User: A phenylalanine on a loop, beside a patch of largely hydrophobic helices, marks this site on the dUTPase of Mesomycoplasma hyorhinis. How does my 76-residue minibinder meet it?

Target: MNFKDIFEHQKQLDILFTNSMKQRNQEINSKKISMQKVMALIIEIGEFANEIESFKYWKVNKKNNIEKMKEEYVDAIHFLSSLANEHNLDYILEAKFVESKNLDDQFLKTFYLATKFGYSKKTEDLKDLFEHFLAFIFLLNFTFEEVKSAYLQKAKINLQRINSNY

Starting binder: SDEEEENRREKLQQVVDYLEERGAHDKAEKVRRLKDSEDVELSEEEFIFIGFALAGAAVGDLETFMRYFEDFARNH

Structure prediction before any mutation:
Amino acid sequence: MNFKDIFEHQKQLDILFTNSMKQRNQEINSKKISMQKVMALIIEIGEFANEIESFKYWKVNKKNNIEKMKEEYVDAIHFLSSLANEHNLDYILEAKFVESKNLDDQFLKTFYLATKFGYSKKTEDLKDLFEHFLAFIFLLNFTFEEVKSAYLQKAKINLQRINSNY
Amino acid sequence: SDEEEENRREKLQQVVDYLEERGAHDKAEKVRRLKDSEDVELSEEEFIFIGFALAGAAVGDLETFMRYFEDFARNH
């Protein structure tokens, strides 16, 4: 999967965010901002998981809002792409699956890898995390083009918020 | 954004409450510092545990999710 366009667009958004902070005389601490991005990423992966509800084995009538699933998925892609740009990650990425190919096992592995990257700050751990998160595209029968389209739509909303609040 | 910041603080507060209920007061204080955007040093174990608790809060059922995770981790 080619993330070049997503990473380039995210880089432009991150520059605008940083410039907005400077115009507001806000302190810029890159380590604190990176930590906040990791925490935000964990939250977005969890909110994505909550739209799928695979962990809720007791619930008979689970959610099935495909558009909300895609929205939460691309919110995580936003933070992953921002972190990828901080690490100069190569934009050719491939999905990595847990052996079971079970949604719950994929989520648990992905959460583990997010915490591991947050502690290690190693580029190879970020790549492993990103590629395990990409497996959800195939596990949910999305396409990469659907994800890219949803990312661009959400990025317009985020840009509007930067211009109005920063 | 303000919504993202408030959501982050809310999820971190749920983790604080979870840890205090379990008697992990030192970890709860560290999470409170994270919520308040203060500097905090975490060991690798603390980071992994807090990160999974935060994931549980975000999934919308911290206690059930953490029990499920603990069972999973014990078998691996």

Expert: The structures are models and the binding effects are computed estimates, none tested by experiment. That phenylalanine is target Phe55, which meets binder helix 4, as does target Leu108. Binder helix 3 lies across target Met39, Ile42, Ile43, Phe111 and Tyr112, while helix 1 covers Met39 and Ile43 and hydrogen-bonds to target Glu47. Each candidate is compared with the parent sequence, meaning the best design so far.

User: If S37D/A73M were the only difference from the parent sequence, would binding remain the same?

Expert: No, it is predicted to increase. Loop residue Ser37 has a backbone hydrogen bond to target Lys32, whereas Asp37 bonds to target Gln36, which binder Arg8 now also touches. Neither alanine nor methionine at 73, in helix 4, makes a lasting contact here. The loop change is the likelier cause, though it is not isolated. Both replacements carry forward.

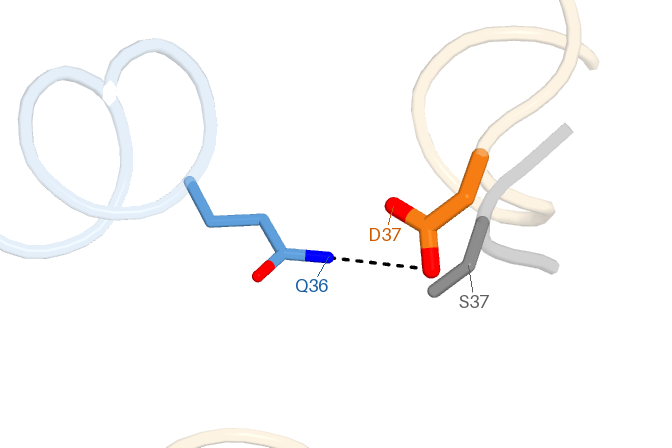
S37D beside target Gln36, with the old side chain gray, the new one orange and target residues blue. Here and below, any dashes link polar atoms that lie close in one sampled model; a bond that most other predictions lack is treated as absent in the text.

User: How is the thermodynamic favourability of binding affected by R8K/F52E/L54M/F65T?

Expert: It goes down sharply in the prediction, and no reliable bound arrangement emerges. In the parent sequence, Arg8 and Leu54 cover target Met39 and Ile43, while Phe52 and Phe65 share target Phe111. Burying glutamate's charge among aromatic rings is plausibly costly, but any of the four may contribute.

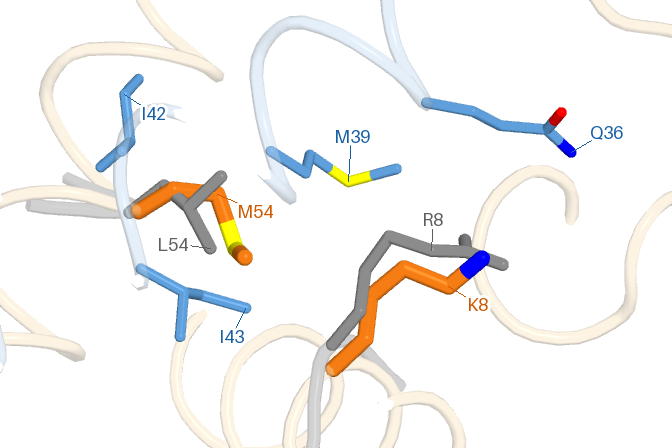
R8K and L54M with target Gln36, Met39, Ile42 and Ile43.

User: Does the H76N variant hold on to the target more tightly?

Expert: Seemingly not; its predicted grip stays similar. The binder's terminal His76 rests against target Tyr112, and asparagine gives that up, suggesting the contact is worth little. The parent sequence stays.

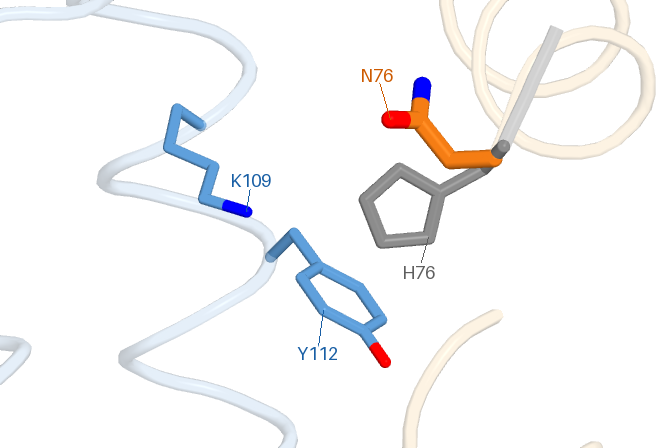
H76N near target Lys109 and Tyr112.

User: With F47M alone, would binding remain the same?

Expert: No, it is expected to increase. At this helix 3 position, methionine keeps the ring's contacts with target Met35 and Tyr119 and trades Gly118 for Thr115, which binder Ile48 now reaches too. A flexible hydrophobic chain probably fits here better than a rigid ring. Met47 is kept.

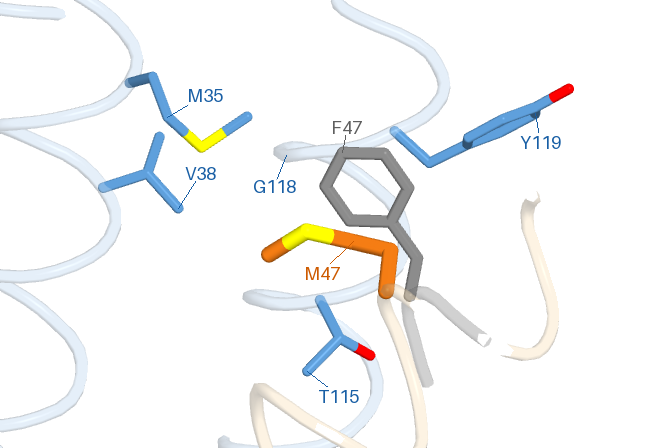
F47M among target Met35, Val38, Thr115, Gly118 and Tyr119.

User: What does F65L/H76Q do to the favourability of binding?

Expert: It goes up in the model. In helix 4, Phe65 touches target Phe55, Leu108 and Phe111, while Leu65 retains only Phe55. Gln76 just grazes target Lys109. Elsewhere, binder Met47 gains target Gly118 and binder Met73 gains target Tyr112, so the helices may settle differently, though neither replacement can claim the credit alone. Both join the parent sequence.

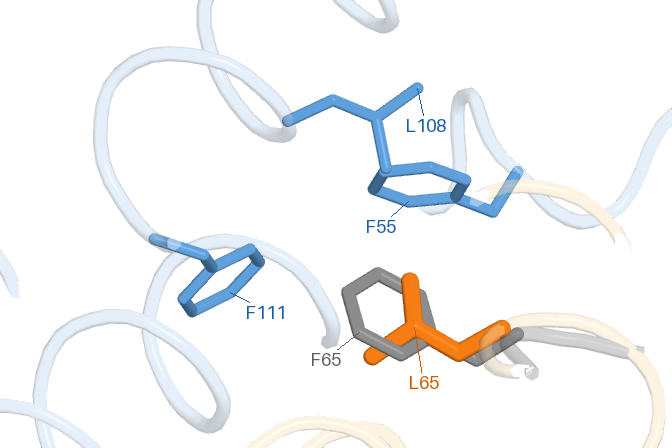
F65L with target Phe55, Leu108 and Phe111.

User: Does the E4H/E63P candidate hold on more tightly?

Expert: Seemingly not; the computed grip is about the same. In helix 1, His4 lies against target Phe79, which Glu4 only brushes. Position 63 in helix 4 has no stable contact either way, and binder Ile48 loses target Tyr112. Gain and loss may cancel, and neither replacement is kept.

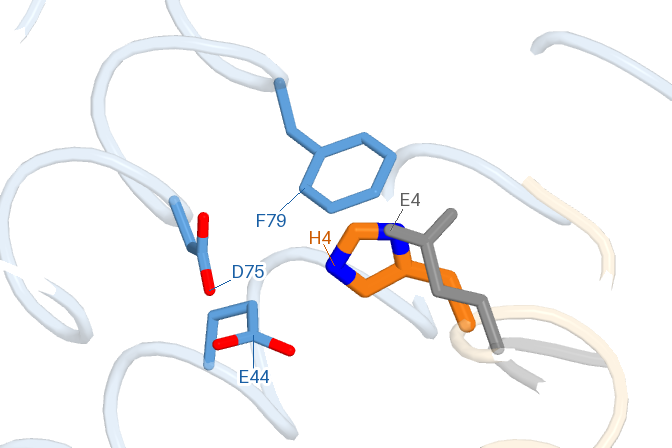
E4H near target Glu44, Asp75 and Phe79.

User: If I48W/F52D/L54I/F72V were the only difference, would binding remain the same?

Expert: No, predicted binding would decrease greatly, with no trustworthy placement of the binder. The parent sequence surrounds target Tyr112 with Ile48, Phe52 and Phe72, and sets Leu54 against target Met39, Ile42 and Ile43. Adding bulk and charge while shrinking Phe72 probably spoils this hydrophobic fit.

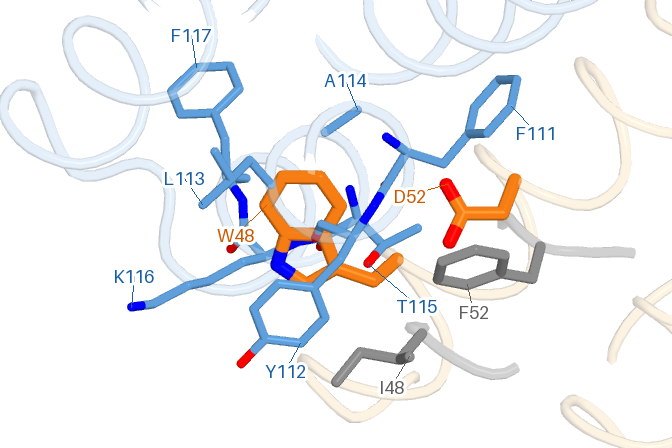
I48W and F52D, laid onto the earlier design's pose, with target residues including Phe111, Tyr112 and Thr115.

User: How does E44N/M47F/Y68W/F72Q affect thermodynamic favourability?

Expert: It falls steeply in the model, which leaves the new contacts uncertain. Binder Glu44 and Met47 normally meet target Tyr119, while Tyr68 and Phe72 in helix 4 share target Leu108. This candidate reverses the helpful F47M and makes position 72 polar, both plausible costs.

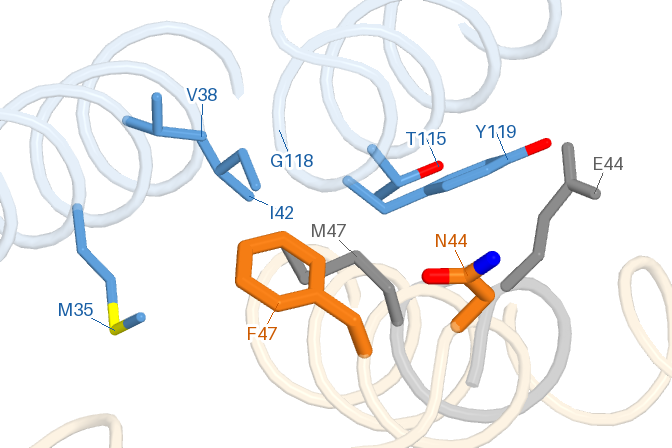
M47F and E44N with target residues including Met35, Thr115 and Tyr119.

User: Does D37T/G51M give a tighter hold?

Expert: Seemingly not; the predicted grip loosens greatly. Thr37 loses the loop's hydrogen bonds to target Lys32 and Gln36. In helix 3, Met51 reaches target Met39, Ile42 and Thr115 where glycine hardly makes contact, but binder Arg8 and Leu34 lose Met39, and Met47 loses Thr115. Although binder Asp61 gains target Trp58, the added bulk may wedge the surfaces apart.

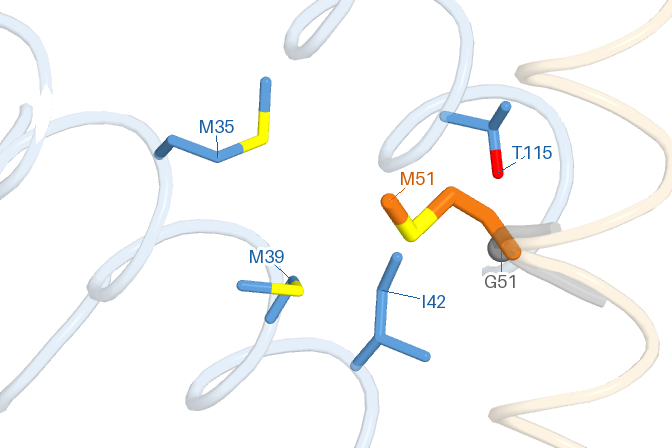
G51M among target Met35, Met39, Ile42 and Thr115.

User: Would binding remain the same with D39N/L42M/S43T/F69L?

Expert: No, it is predicted to decrease. Neutral Asn39 loses the salt bridge between the binder's loop and target Lys32. Met42 gains target Met35, Thr43 skims target Tyr119 as serine does, and Leu69 in helix 4 drops a faint contact with target Leu108. Binder Ile48 also leaves target Thr115. The lost charge pair is one possible cause.

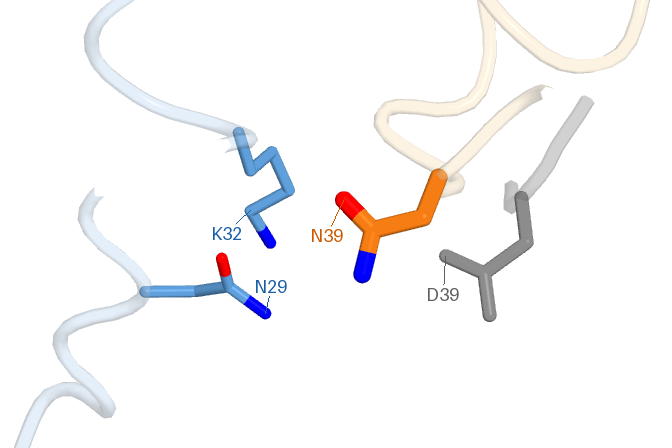
D39N beside target Asn29 and Lys32.

User: How is favourability affected by D39Y/S43L/E44F/L65W?

Expert: It goes far down in the prediction. Tyr39 forfeits the salt bridge to target Lys32, while Leu43 and Phe44 meet target Tyr119 much as before. Trp65 adds target Leu108 and Phe111, and binder Tyr68 hydrogen-bonds to the backbone of target Phe55. These gains do not rescue the candidate, and the contacts hardly explain so large a drop.

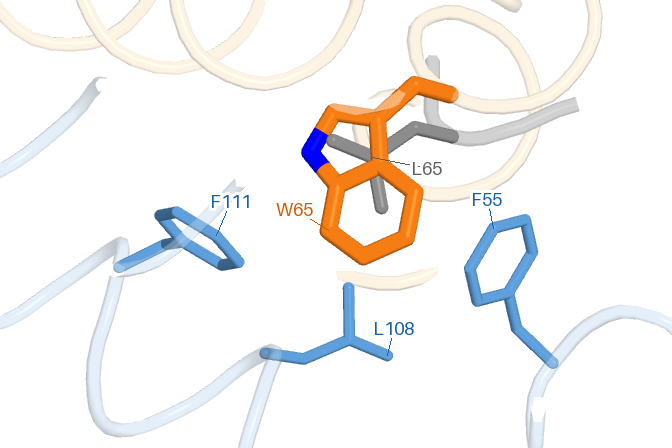
L65W with target Phe55, Leu108 and Phe111.

User: Does the G51A/F52L/V59T/Y68F variant hold on more tightly?

Expert: Seemingly not; its modelled grip is far looser, with no dependable bound structure. In the parent sequence, Phe52 spans target Leu108, Phe111 and Tyr112, Val59 covers target Gly46, and Tyr68 meets target Phe55 and Leu108. Crowding at 51, a lost ring at 52 or added polarity at 59 could each unsettle helix 3.

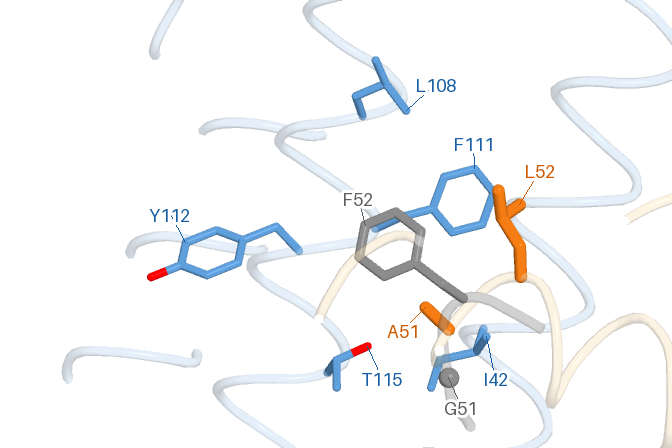
F52L and G51A with target Ile42, Leu108, Phe111, Tyr112 and Thr115.

User: If R8H/L65I were the only difference, would binding remain the same?

Expert: Yes, it is expected to stay about the same. His8 in helix 1 keeps target Ile43, exchanges Gln36 and Met39 for Ala40 and Phe79, and hydrogen-bonds to target Glu44. Ile65 still meets target Phe55. However, binder Glu4 approaches the like-charged target Asp75, and binder Leu12, Ile48 and Phe52 lose some packing, perhaps offsetting the gains. The parent sequence stands.

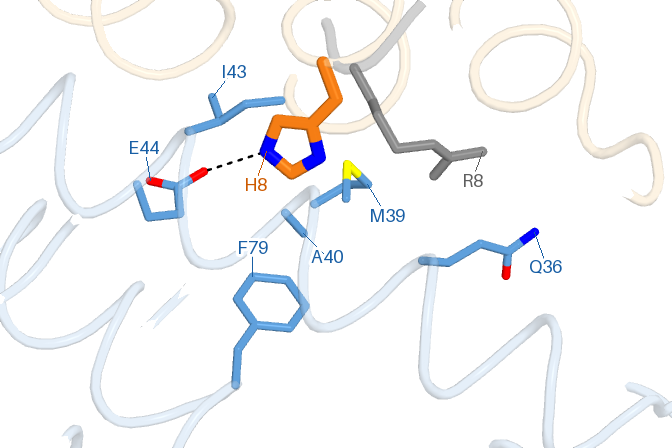
R8H among target Gln36, Met39, Ala40, Ile43, Glu44 and Phe79.

User: What happens to favourability with M47A/F52L/V59S/Y68F?

Expert: It drops a long way in the model. Ala47 no longer reaches target Thr115 or Gly118, and Leu52 keeps only target Phe111. Ser59 and Phe68 retain their predecessors' partners, but binder Asp39 loses its salt bridge. The smaller side chains probably leave helix 3 underpacked.

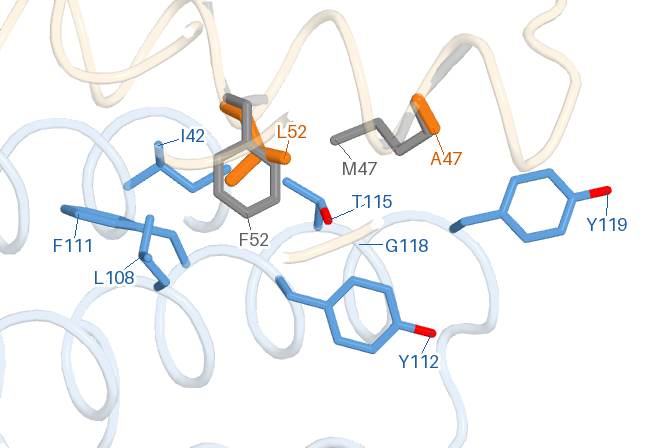
M47A and F52L with target residues including Phe111, Tyr112, Thr115 and Tyr119.

User: Does the E4H/K27L/V59M/L62I candidate grip more tightly?

Expert: Seemingly yes, according to the prediction. Val59 in helix 3 touches only target Gly46, whereas the longer Met59 also reaches Ala49, Phe55 and Phe111. His4 settles on target Phe79, and positions 27 and 62, in helices 2 and 4, have no lasting contact before or after. The binder loses the Asp39 salt bridge and some Ile48 and Phe52 packing. Met59 filling hydrophobic space is a likely but unisolated explanation. All four carry forward.

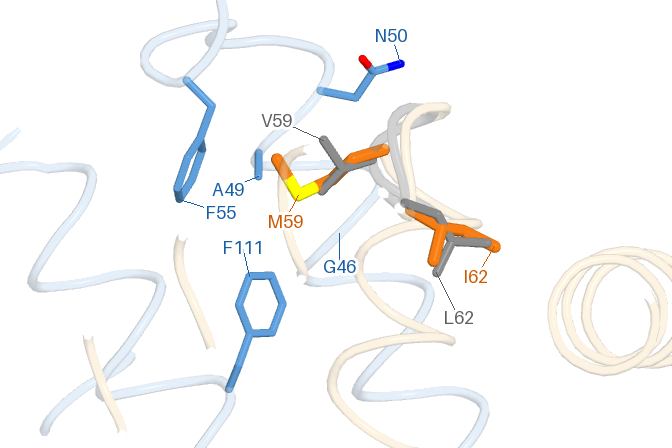
V59M and L62I with target Gly46, Ala49, Asn50, Phe55 and Phe111.

User: Would K11W/M47N leave binding the same?

Expert: No, computed binding would decrease greatly. Trp11 in helix 1 rests on target Ile43 as lysine does. Asn47 keeps target Tyr119 and hydrogen-bonds to the Thr115 backbone, but abandons Met35 and Gly118. Binder Asp37 gains target Lys32, yet Asn7 loses its bond to target Glu47, and Leu12 and Leu34 leave target Met39. Both polarity at 47 and bulk at 11 may hurt.

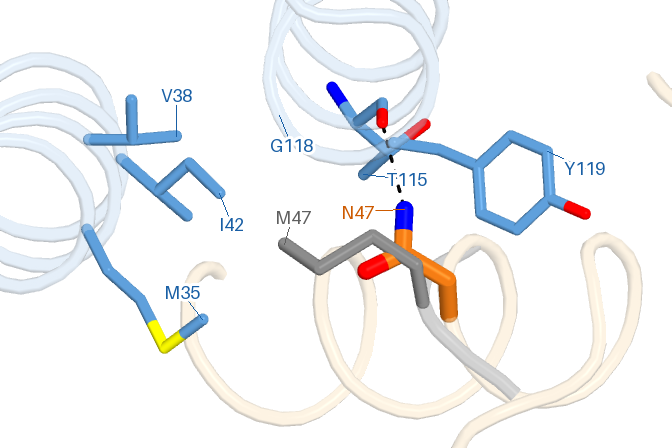
M47N with target residues including Met35, Thr115, Gly118 and Tyr119.

User: How does L42F/F52M/D61Q/Q76A affect thermodynamic favourability?

Expert: It goes down in the prediction. Met52 keeps target Phe111 but loses Tyr112. In the loops, Phe42 still only brushes target Tyr119, Gln61 gains packing against target Lys56 and Trp58, and Ala76 loses a faint contact. Binder Ile48 and Phe69 pick up Tyr112 as Phe72 leaves it, and Met47 leaves target Thr115. This reshuffling may not make up for the missing ring at 52.

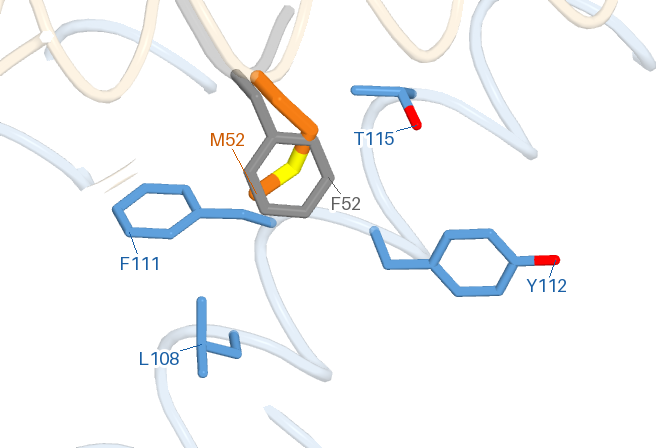
F52M with target Leu108, Phe111, Tyr112 and Thr115.

User: Does the L65I variant hold on more tightly?

Expert: Seemingly not; its expected grip stays similar. Isoleucine meets target Phe55 more lightly than leucine, while binder Tyr68 gains a hydrogen bond to that residue's backbone, possibly compensating. Leu65 stays.

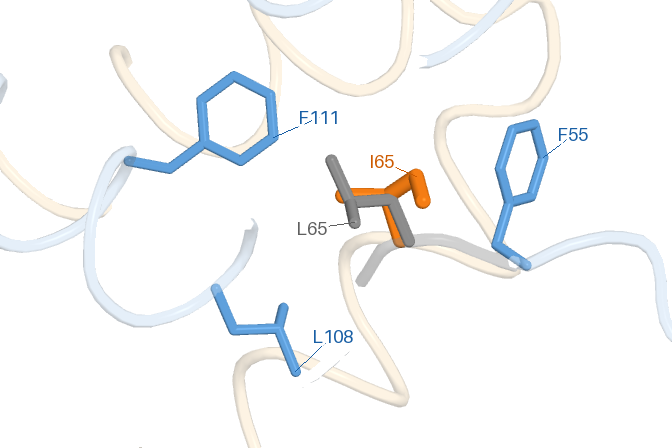
L65I beside target Phe55, Leu108 and Phe111.

User: Which design comes out best overall, and what does this target want from a binder?

Expert: The best carries E4H/K27L/S37D/F47M/V59M/L62I/F65L/A73M/H76Q. It is predicted to bind far better than the start, with a confidently modelled interface.

Final binder: SDEHEENRREKLQQVVDYLEERGAHDLAEKVRRLKDDEDVELSEEEMIFIGFALAGAAMGDIETLMRYFEDFMRNQ

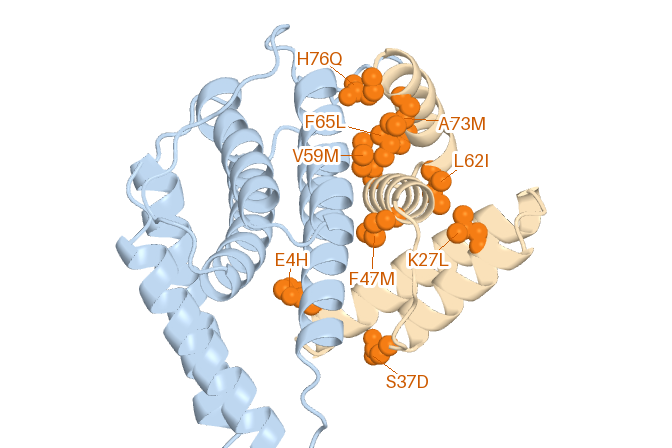
The final complex, with the target pale blue, the binder pale orange and side chains that differ from the start as orange spheres.

The predictions favor a closely fitted hydrophobic helix 3. That means flexible methionine at 47 against target Met35, Thr115 and Tyr119, phenylalanine at 52 against target Phe111 and Tyr112, leucine at 54 against target Met39, Ile42 and Ile43, and methionine at 59 reaching target Phe55. In helix 4 they favor leucine or isoleucine at 65, with aromatic Tyr68 and Phe72 over target Leu108. Around this core, helix 1 covers target Met39 and Ile43, and binder Asn7 and Asp37 supply hydrogen bonds to target Glu47 and Gln36.

They disfavor candidates that remove the ring at 52 or 72, enlarge Gly51, or put small or polar residues at 47 or 59. Those warnings come from combined replacements, and only F47M is a gain shown in isolation. Added contacts alone do not ensure better predicted binding, especially when the new bulk displaces existing packing.